# Editing a minibinder against a cupin domain-containing protein

The target is a cupin domain-containing protein.

Target sequence: MIIRDLAECPVTDARDGTHLCELLHPSHFSGGVGVRFSLAHAYLEPGEVSYSHRLTGSHEVYYILSGTGVMHIGGETEPVCAGQAVYIPVGAVQYIENTGVERLIFLAIVDPMWVADGDERVG

Starting binder sequence: SARLERKLRRLKAMLRNAKAAAKYYRREVKAYARAGQSGTKAGRRAYRKFMTYKNVVKRLKRLVRESKRDIREDRRRQNQ

Structure prediction before any mutation:
Amino acid sequence: MIIRDLAECPVTDARDGTHLCELLHPSHFSGGVGVRFSLAHAYLEPGEVSYSHRLTGSHEVYYILSGTGVMHIGGETEPVCAGQAVYIPVGAVQYIENTGVERLIFLAIVDPMWVADGDERVG
Amino acid sequence: SARLERKLRRLKAMLRNAKAAAKYYRREVKAYARAGQSGTKAGRRAYRKFMTYKNVVKRLKRLVRESKRDIREDRRRQNQ
Repeated sequence: MIIRDLAECPVTDARDGTHLCELLHPSHFSGGVGVRFSLAHAYLEPGEVSYSHRLTGSHEVYYILSGTGVMHIGGETEPVCAGQAVYIPVGAVQYIENTGVERLIFLAIVDPMWVADGDERVG
Repeated sequence: SARLERKLRRLKAMLRNAKAAAKYYRREVKAYARAGQSGTKAGRRAYRKFMTYKNVVKRLKRLVRESKRDIREDRRRQNQ
């Protein structure tokens, strides 16, 4: 049985400037995690804005766990809040901002799994 | 459309909340200034919080204006 506990997951700064820890990745953990996607826990402090970037070979889904913000995908904007899933198509330029008064916390699901060569900053 | 109207209402609610936070921290900044404490750790933190929400207000005002424009354009297309 494989259990990944957020409390034991080191937080690092992701390429897009979010505060992130990777919970599941098929290439980064021993013990046979057989999925083809990666799962990370991410957050932004109030007023923070992620850098614009795109995933050239993967779909991405954000699932909002807590807080409020504004999602930007390809020039479209939408307010987001807890309980919403946001689909980000392959190659779409995107960023998210925390416009609220508490942490904006979300899961990032990347399918196929996140790889550095597929993550491009844009601007 | 009903979707665009809902979006505008949510952006306006976010803007009201950000304005309240900016106002609160502006009062904090003024209080530290009156006490000669703007340069302390706490005074500088209050200033950073004020600037954070001031910038959030600026961004949300732009998004509200854009959302209002989108509603006007949607109504124009519906009348064609």

Every structure and outcome here is computed, so gains and losses reflect predictions about the interface and not measured affinities.

## Round 1: Y53F

Y53F, in the binder's second helix, brings a large predicted gain and becomes the reference, the design on which further edits are made. The starting design cannot be placed on the target with confidence, whereas F53 settles against target loop residues G100 and V101. Only a hydroxyl has gone, which suggests that this spot suits a ring with a nonpolar tip.

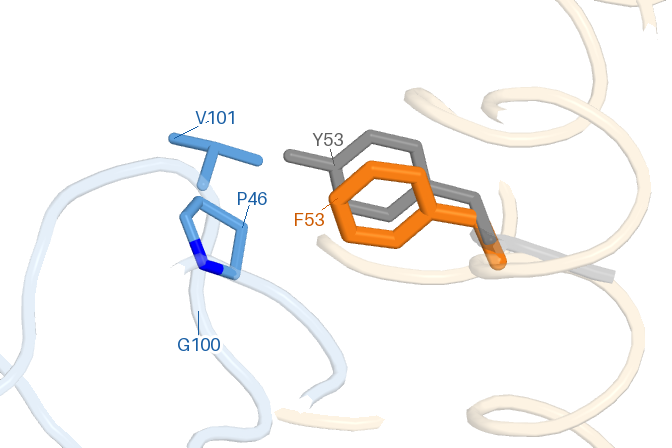
Y53F beside target P46, G100 and V101, with the old side chain in gray, the new one in orange and target residues in blue. Here and below, any dashes link polar atoms that lie close in one sampled model; the text follows the consensus of the predictions, so the two can differ.

## Round 2: F53V and L63W

Together, F53V and L63W in helix 2 score far below the reference and are dropped. Before, F53 meets target G100 and V101 and L63 meets target V70 and T77; afterwards the binder has no reliable placement. Valine may be too short, or tryptophan too bulky, but the two effects cannot be separated.

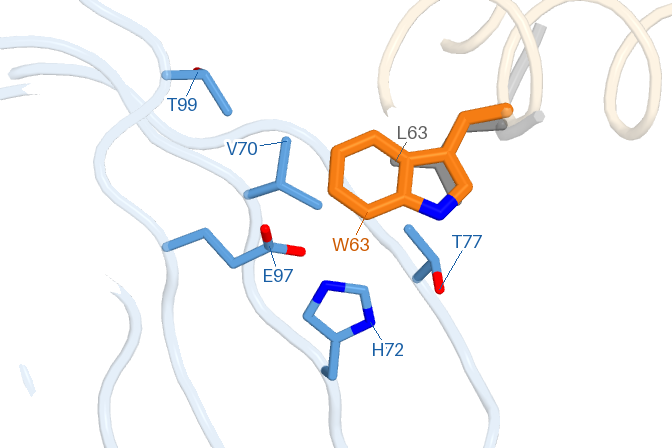
L63W with target V70, H72, T77, E97 and T99.

## Round 3: R10W

R10W, in helix 1, scores level with the reference and is not kept. Arginine rests against target P79, and tryptophan extends that contact along the strand to V80 and C81. Covering more surface brings no evident benefit here.

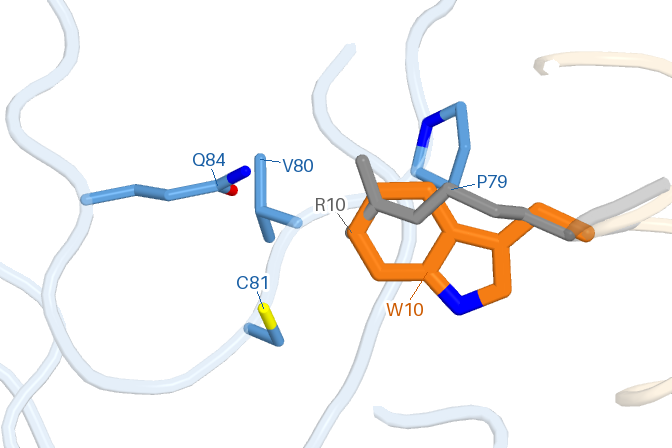
R10W with target P79, V80, C81 and Q84.

## Round 4: L11F and L60I

Pairing L11F in helix 1 with L60I in helix 2 leaves the prediction essentially unchanged, so the reference stands. F11 adds target V70 to leucine's contact with P79, while I60 lies against target T99 as L60 does. Binder K7 trades its hydrogen bond to target T77 and its contact with P79 for a salt bridge to E78. The edits may each be neutral, or they may cancel.

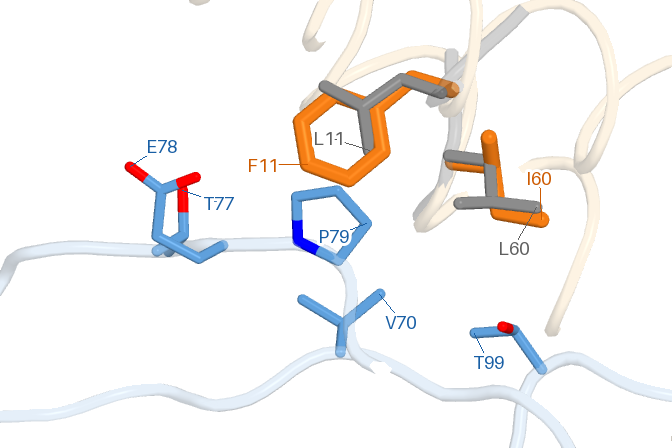
L11F and L60I with target V70, T77, E78, P79 and T99.

## Round 5: R10W and L11F

Combining R10W with L11F gives a predicted gain, and both are carried forward. Each position keeps its contact with target P79, while W10 adds C81 and F11 adds V70; binder K7 lets go of target T77 and P79. The two rings may work better together, or L60I may have masked a benefit of F11 in round 4. Neither edit can take the credit alone.

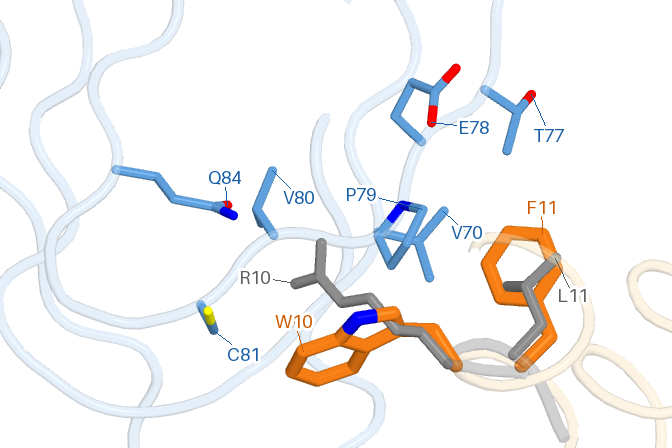
R10W and L11F with target V70, P79, C81 and their neighbours.

## Round 6: T52A

T52A, in helix 2, scores below the reference, so threonine stays. T52 only grazes target P46 and G47. Alanine sits against G47, but binder R59 loses its hydrogen bond to that residue's backbone. New contacts from F11 to target E78 and from L63 to target T77 do not make up the difference. The lost bond may contribute, though the contacts offer no firm explanation.

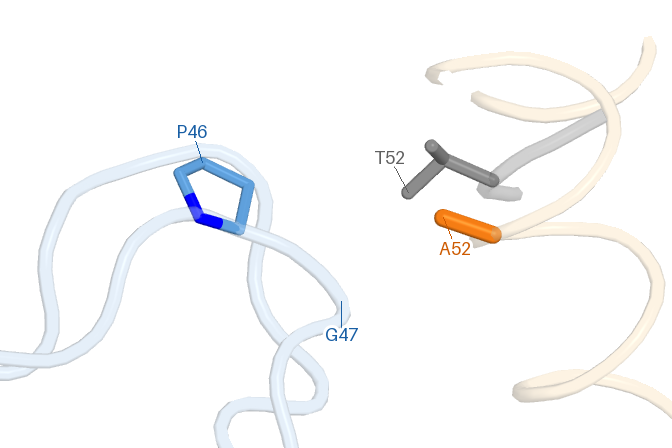
T52A with target P46 and G47.

## Round 7: F11V

A large predicted loss follows F11V, and the edit is discarded. Phenylalanine spans target V70 and P79, whereas valine hardly reaches P79. Binder K7, W10 and M14 pick up contacts with target P79, V80 and G69, respectively, without rescuing the design. Position 11 probably needs enough reach to cover this nonpolar patch, and valine is also less comfortable in a helix.

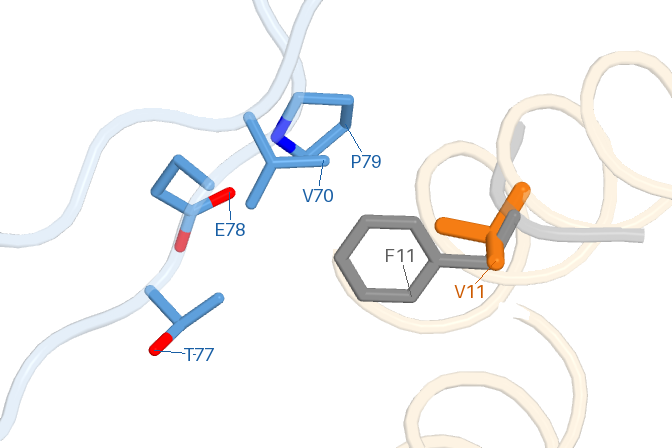
F11V with target V70, T77, E78 and P79.

## Round 8: W10R and F53Q

With W10R and F53Q, the design scores below the reference, and neither is kept. R10 holds target P79 but gives up C81. Q53 replaces the ring's packing against target P46, G100 and V101 with a hydrogen bond to the G100 backbone, and binder M14 gains target G69. A polar bond may be a poor exchange for that nonpolar surface, although this round cannot divide the loss between the edits.

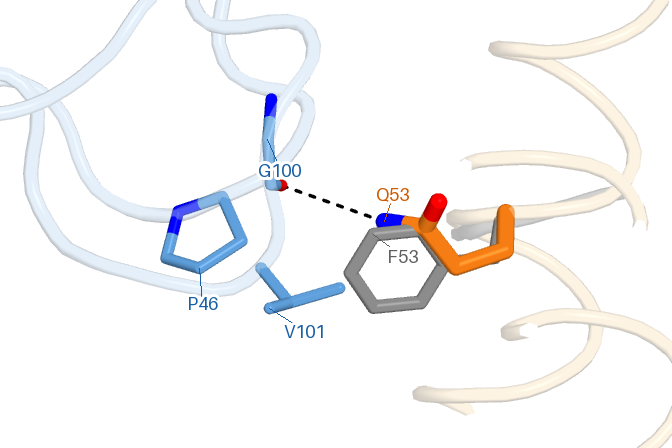
F53Q with target P46, G100 and V101.

## Round 9: L63Y

L63Y yields a predicted gain and enters the reference. Leucine here touches only target V70, while tyrosine lies across V70, H72, T77 and E97 and hydrogen-bonds to H72 and E97. The ring seems to preserve the nonpolar contact while delivering a hydroxyl to polar partners on these strands. Elsewhere, binder K7 gains target P79 and F11 gains target E78. Binder R59 loses its bond to target G47, so that bond appears dispensable.

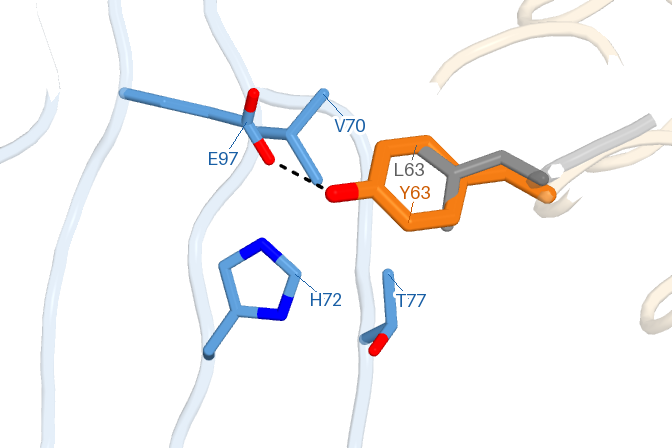
L63Y with target V70, H72, T77 and E97.

## Round 10: M51Q

M51Q, in helix 2, makes no appreciable difference to the prediction and is not adopted. Neither side chain has a persistent contact with the target, which probably explains the tolerance.

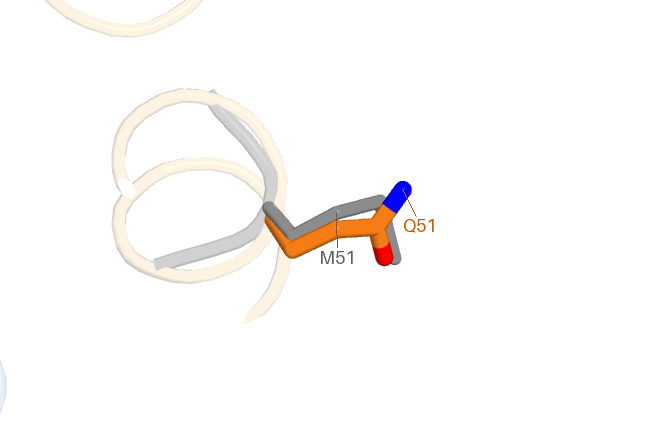
M51Q, with no target residue near enough to be drawn.

## Round 11: R59L

R59L, also in helix 2, produces a predicted loss, so arginine remains. Its salt bridge to target E97 gives way to glancing contacts between leucine and E97 and T99. Binder F11, F53 and Y63 also lose their packing against target E78, G100 and E97, respectively. The charge pair may therefore help seat the binder as a whole.

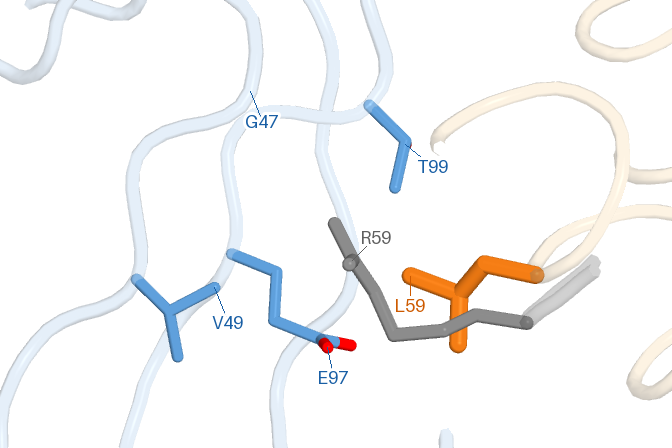
R59L with target G47, V49, E97 and T99.

## Round 12: K7Y

K7Y, in helix 1, scores below the reference and is set aside. Lysine lies along target E78 and P79, makes a salt bridge with E78 and hydrogen-bonds to the T77 backbone. Tyrosine keeps only the packing, which points to the polar interactions as lysine's advantage.

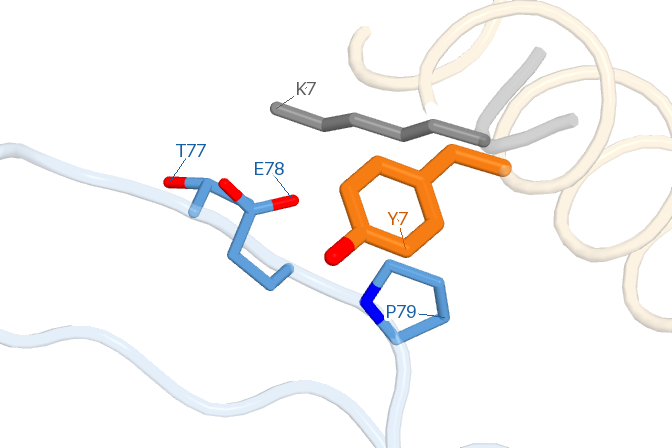
K7Y with target T77, E78 and P79.

## Round 13: F11L and Y63T

F11L and Y63T together give a predicted loss, leaving the reference as it is. L11 retains target P79 but loses V70 and E78. T63 just brushes target T77, with none of tyrosine's hydrogen bonds. Both smaller side chains withdraw from target V70, and either or both could account for the result.

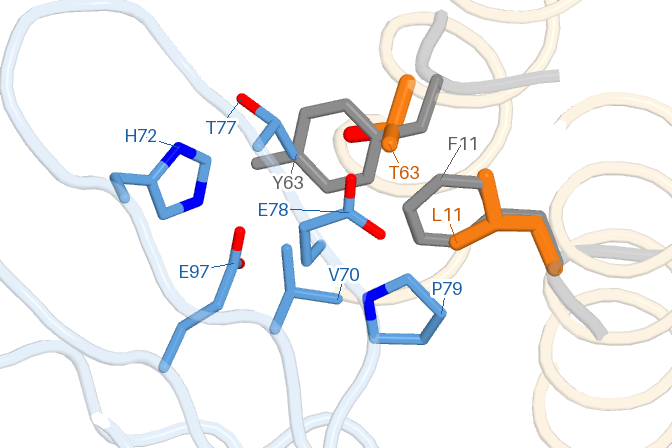
F11L and Y63T with target V70, H72, T77, E78, P79 and E97.

## Round 14: Y63A

Y63A scores below the reference and is not retained. Alanine makes no lasting contact with the target surface that tyrosine covers, and binder R59 regains its bond to the target G47 backbone without offsetting the loss. This single edit supports a direct contribution from tyrosine's packing and hydrogen bonds.

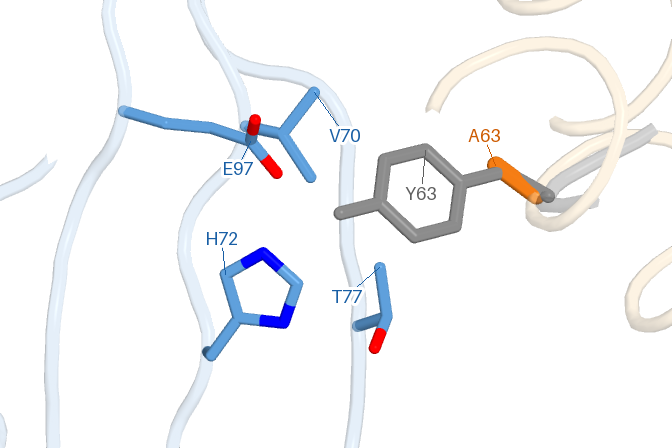
Y63A with target V70, H72, T77 and E97.

## Round 15: K7H

The result of K7H is a predicted loss, so lysine stays. Histidine touches target P79 and hydrogen-bonds to E78, but the salt bridge and the bond to the T77 backbone disappear, as does binder F53's contact with target G100. Taken with K7Y, this suggests that a largely neutral ring cannot stand in for a flexible, positively charged side chain.

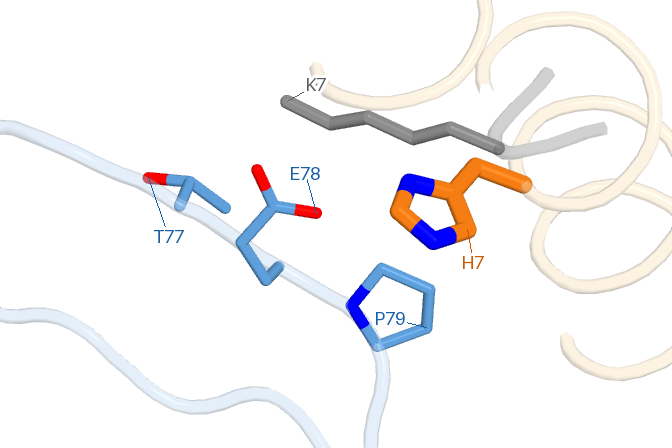
K7H with target T77, E78 and P79.

## Round 16: W10R

On its own, W10R scores about even with the reference, which keeps W10. Arginine holds target P79 and loses C81, so the C81 contact seems to matter little, as in round 3. That makes F53Q the likelier cause of the loss in round 8, though the surrounding design differs.

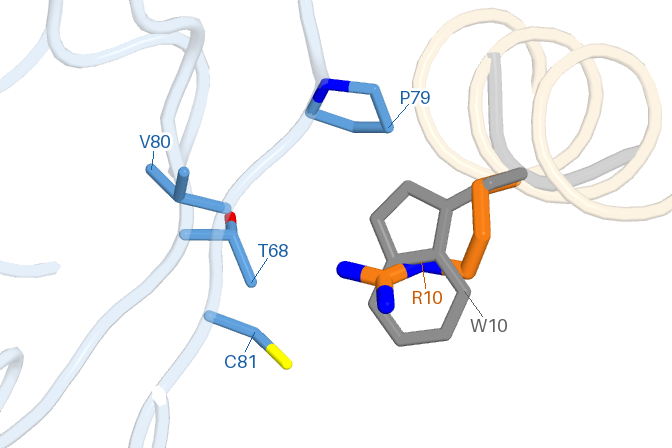
W10R with target T68, P79, V80 and C81.

## Round 17: Y63E

Y63E scores far below the reference and is rejected. Glutamate keeps only the packing against target T77, loses the hydrogen bonds to H72 and E97, and puts its negative charge near E97. Repulsion would explain why it fares worse than alanine, which simply removes the contacts.

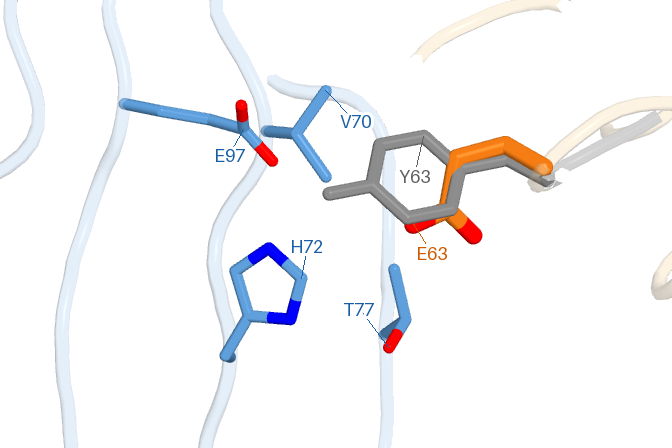
Y63E with target V70, H72, T77 and E97.

## The final design

The best design overall is the reference from round 9. It carries R10W, L11F, Y53F and L63Y, scores far above the start and has a confidently predicted interface.

Final binder sequence: SARLERKLRWFKAMLRNAKAAAKYYRREVKAYARAGQSGTKAGRRAYRKFMTFKNVVKRLKRYVRESKRDIREDRRRQNQ

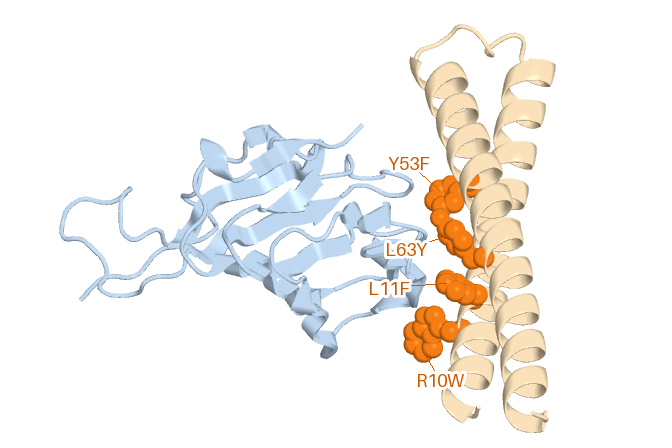
The whole final complex, with the target in pale blue, the binder in pale orange and the side chains that differ from the start as orange spheres.

## What this target wants from a binder

The predictions favor aromatic side chains at three binder positions. Phenylalanine at 53 meets the target's loops at P46, G100 and V101, and phenylalanine at 11 covers target V70, E78 and P79. Tyrosine at 63 combines packing against target V70 and T77 with hydrogen bonds to H72 and E97.

They also favor long, positive side chains opposite the target's glutamates, with K7 facing E78 and R59 facing E97. In the model, binder R3 also pairs with target E78, M14 lies against target G69 and P79, and V56 and L60 meet target T99, though none of these is tested alone. There is more freedom at position 10, where arginine and tryptophan score alike, and at 51, which accepts glutamine.

The predicted losses argue most strongly against tyrosine at 53, valine at 11 and a negative charge at 63. They also caution against shrinking Y63, replacing K7 or R59 with neutral residues, and trimming T52 to alanine.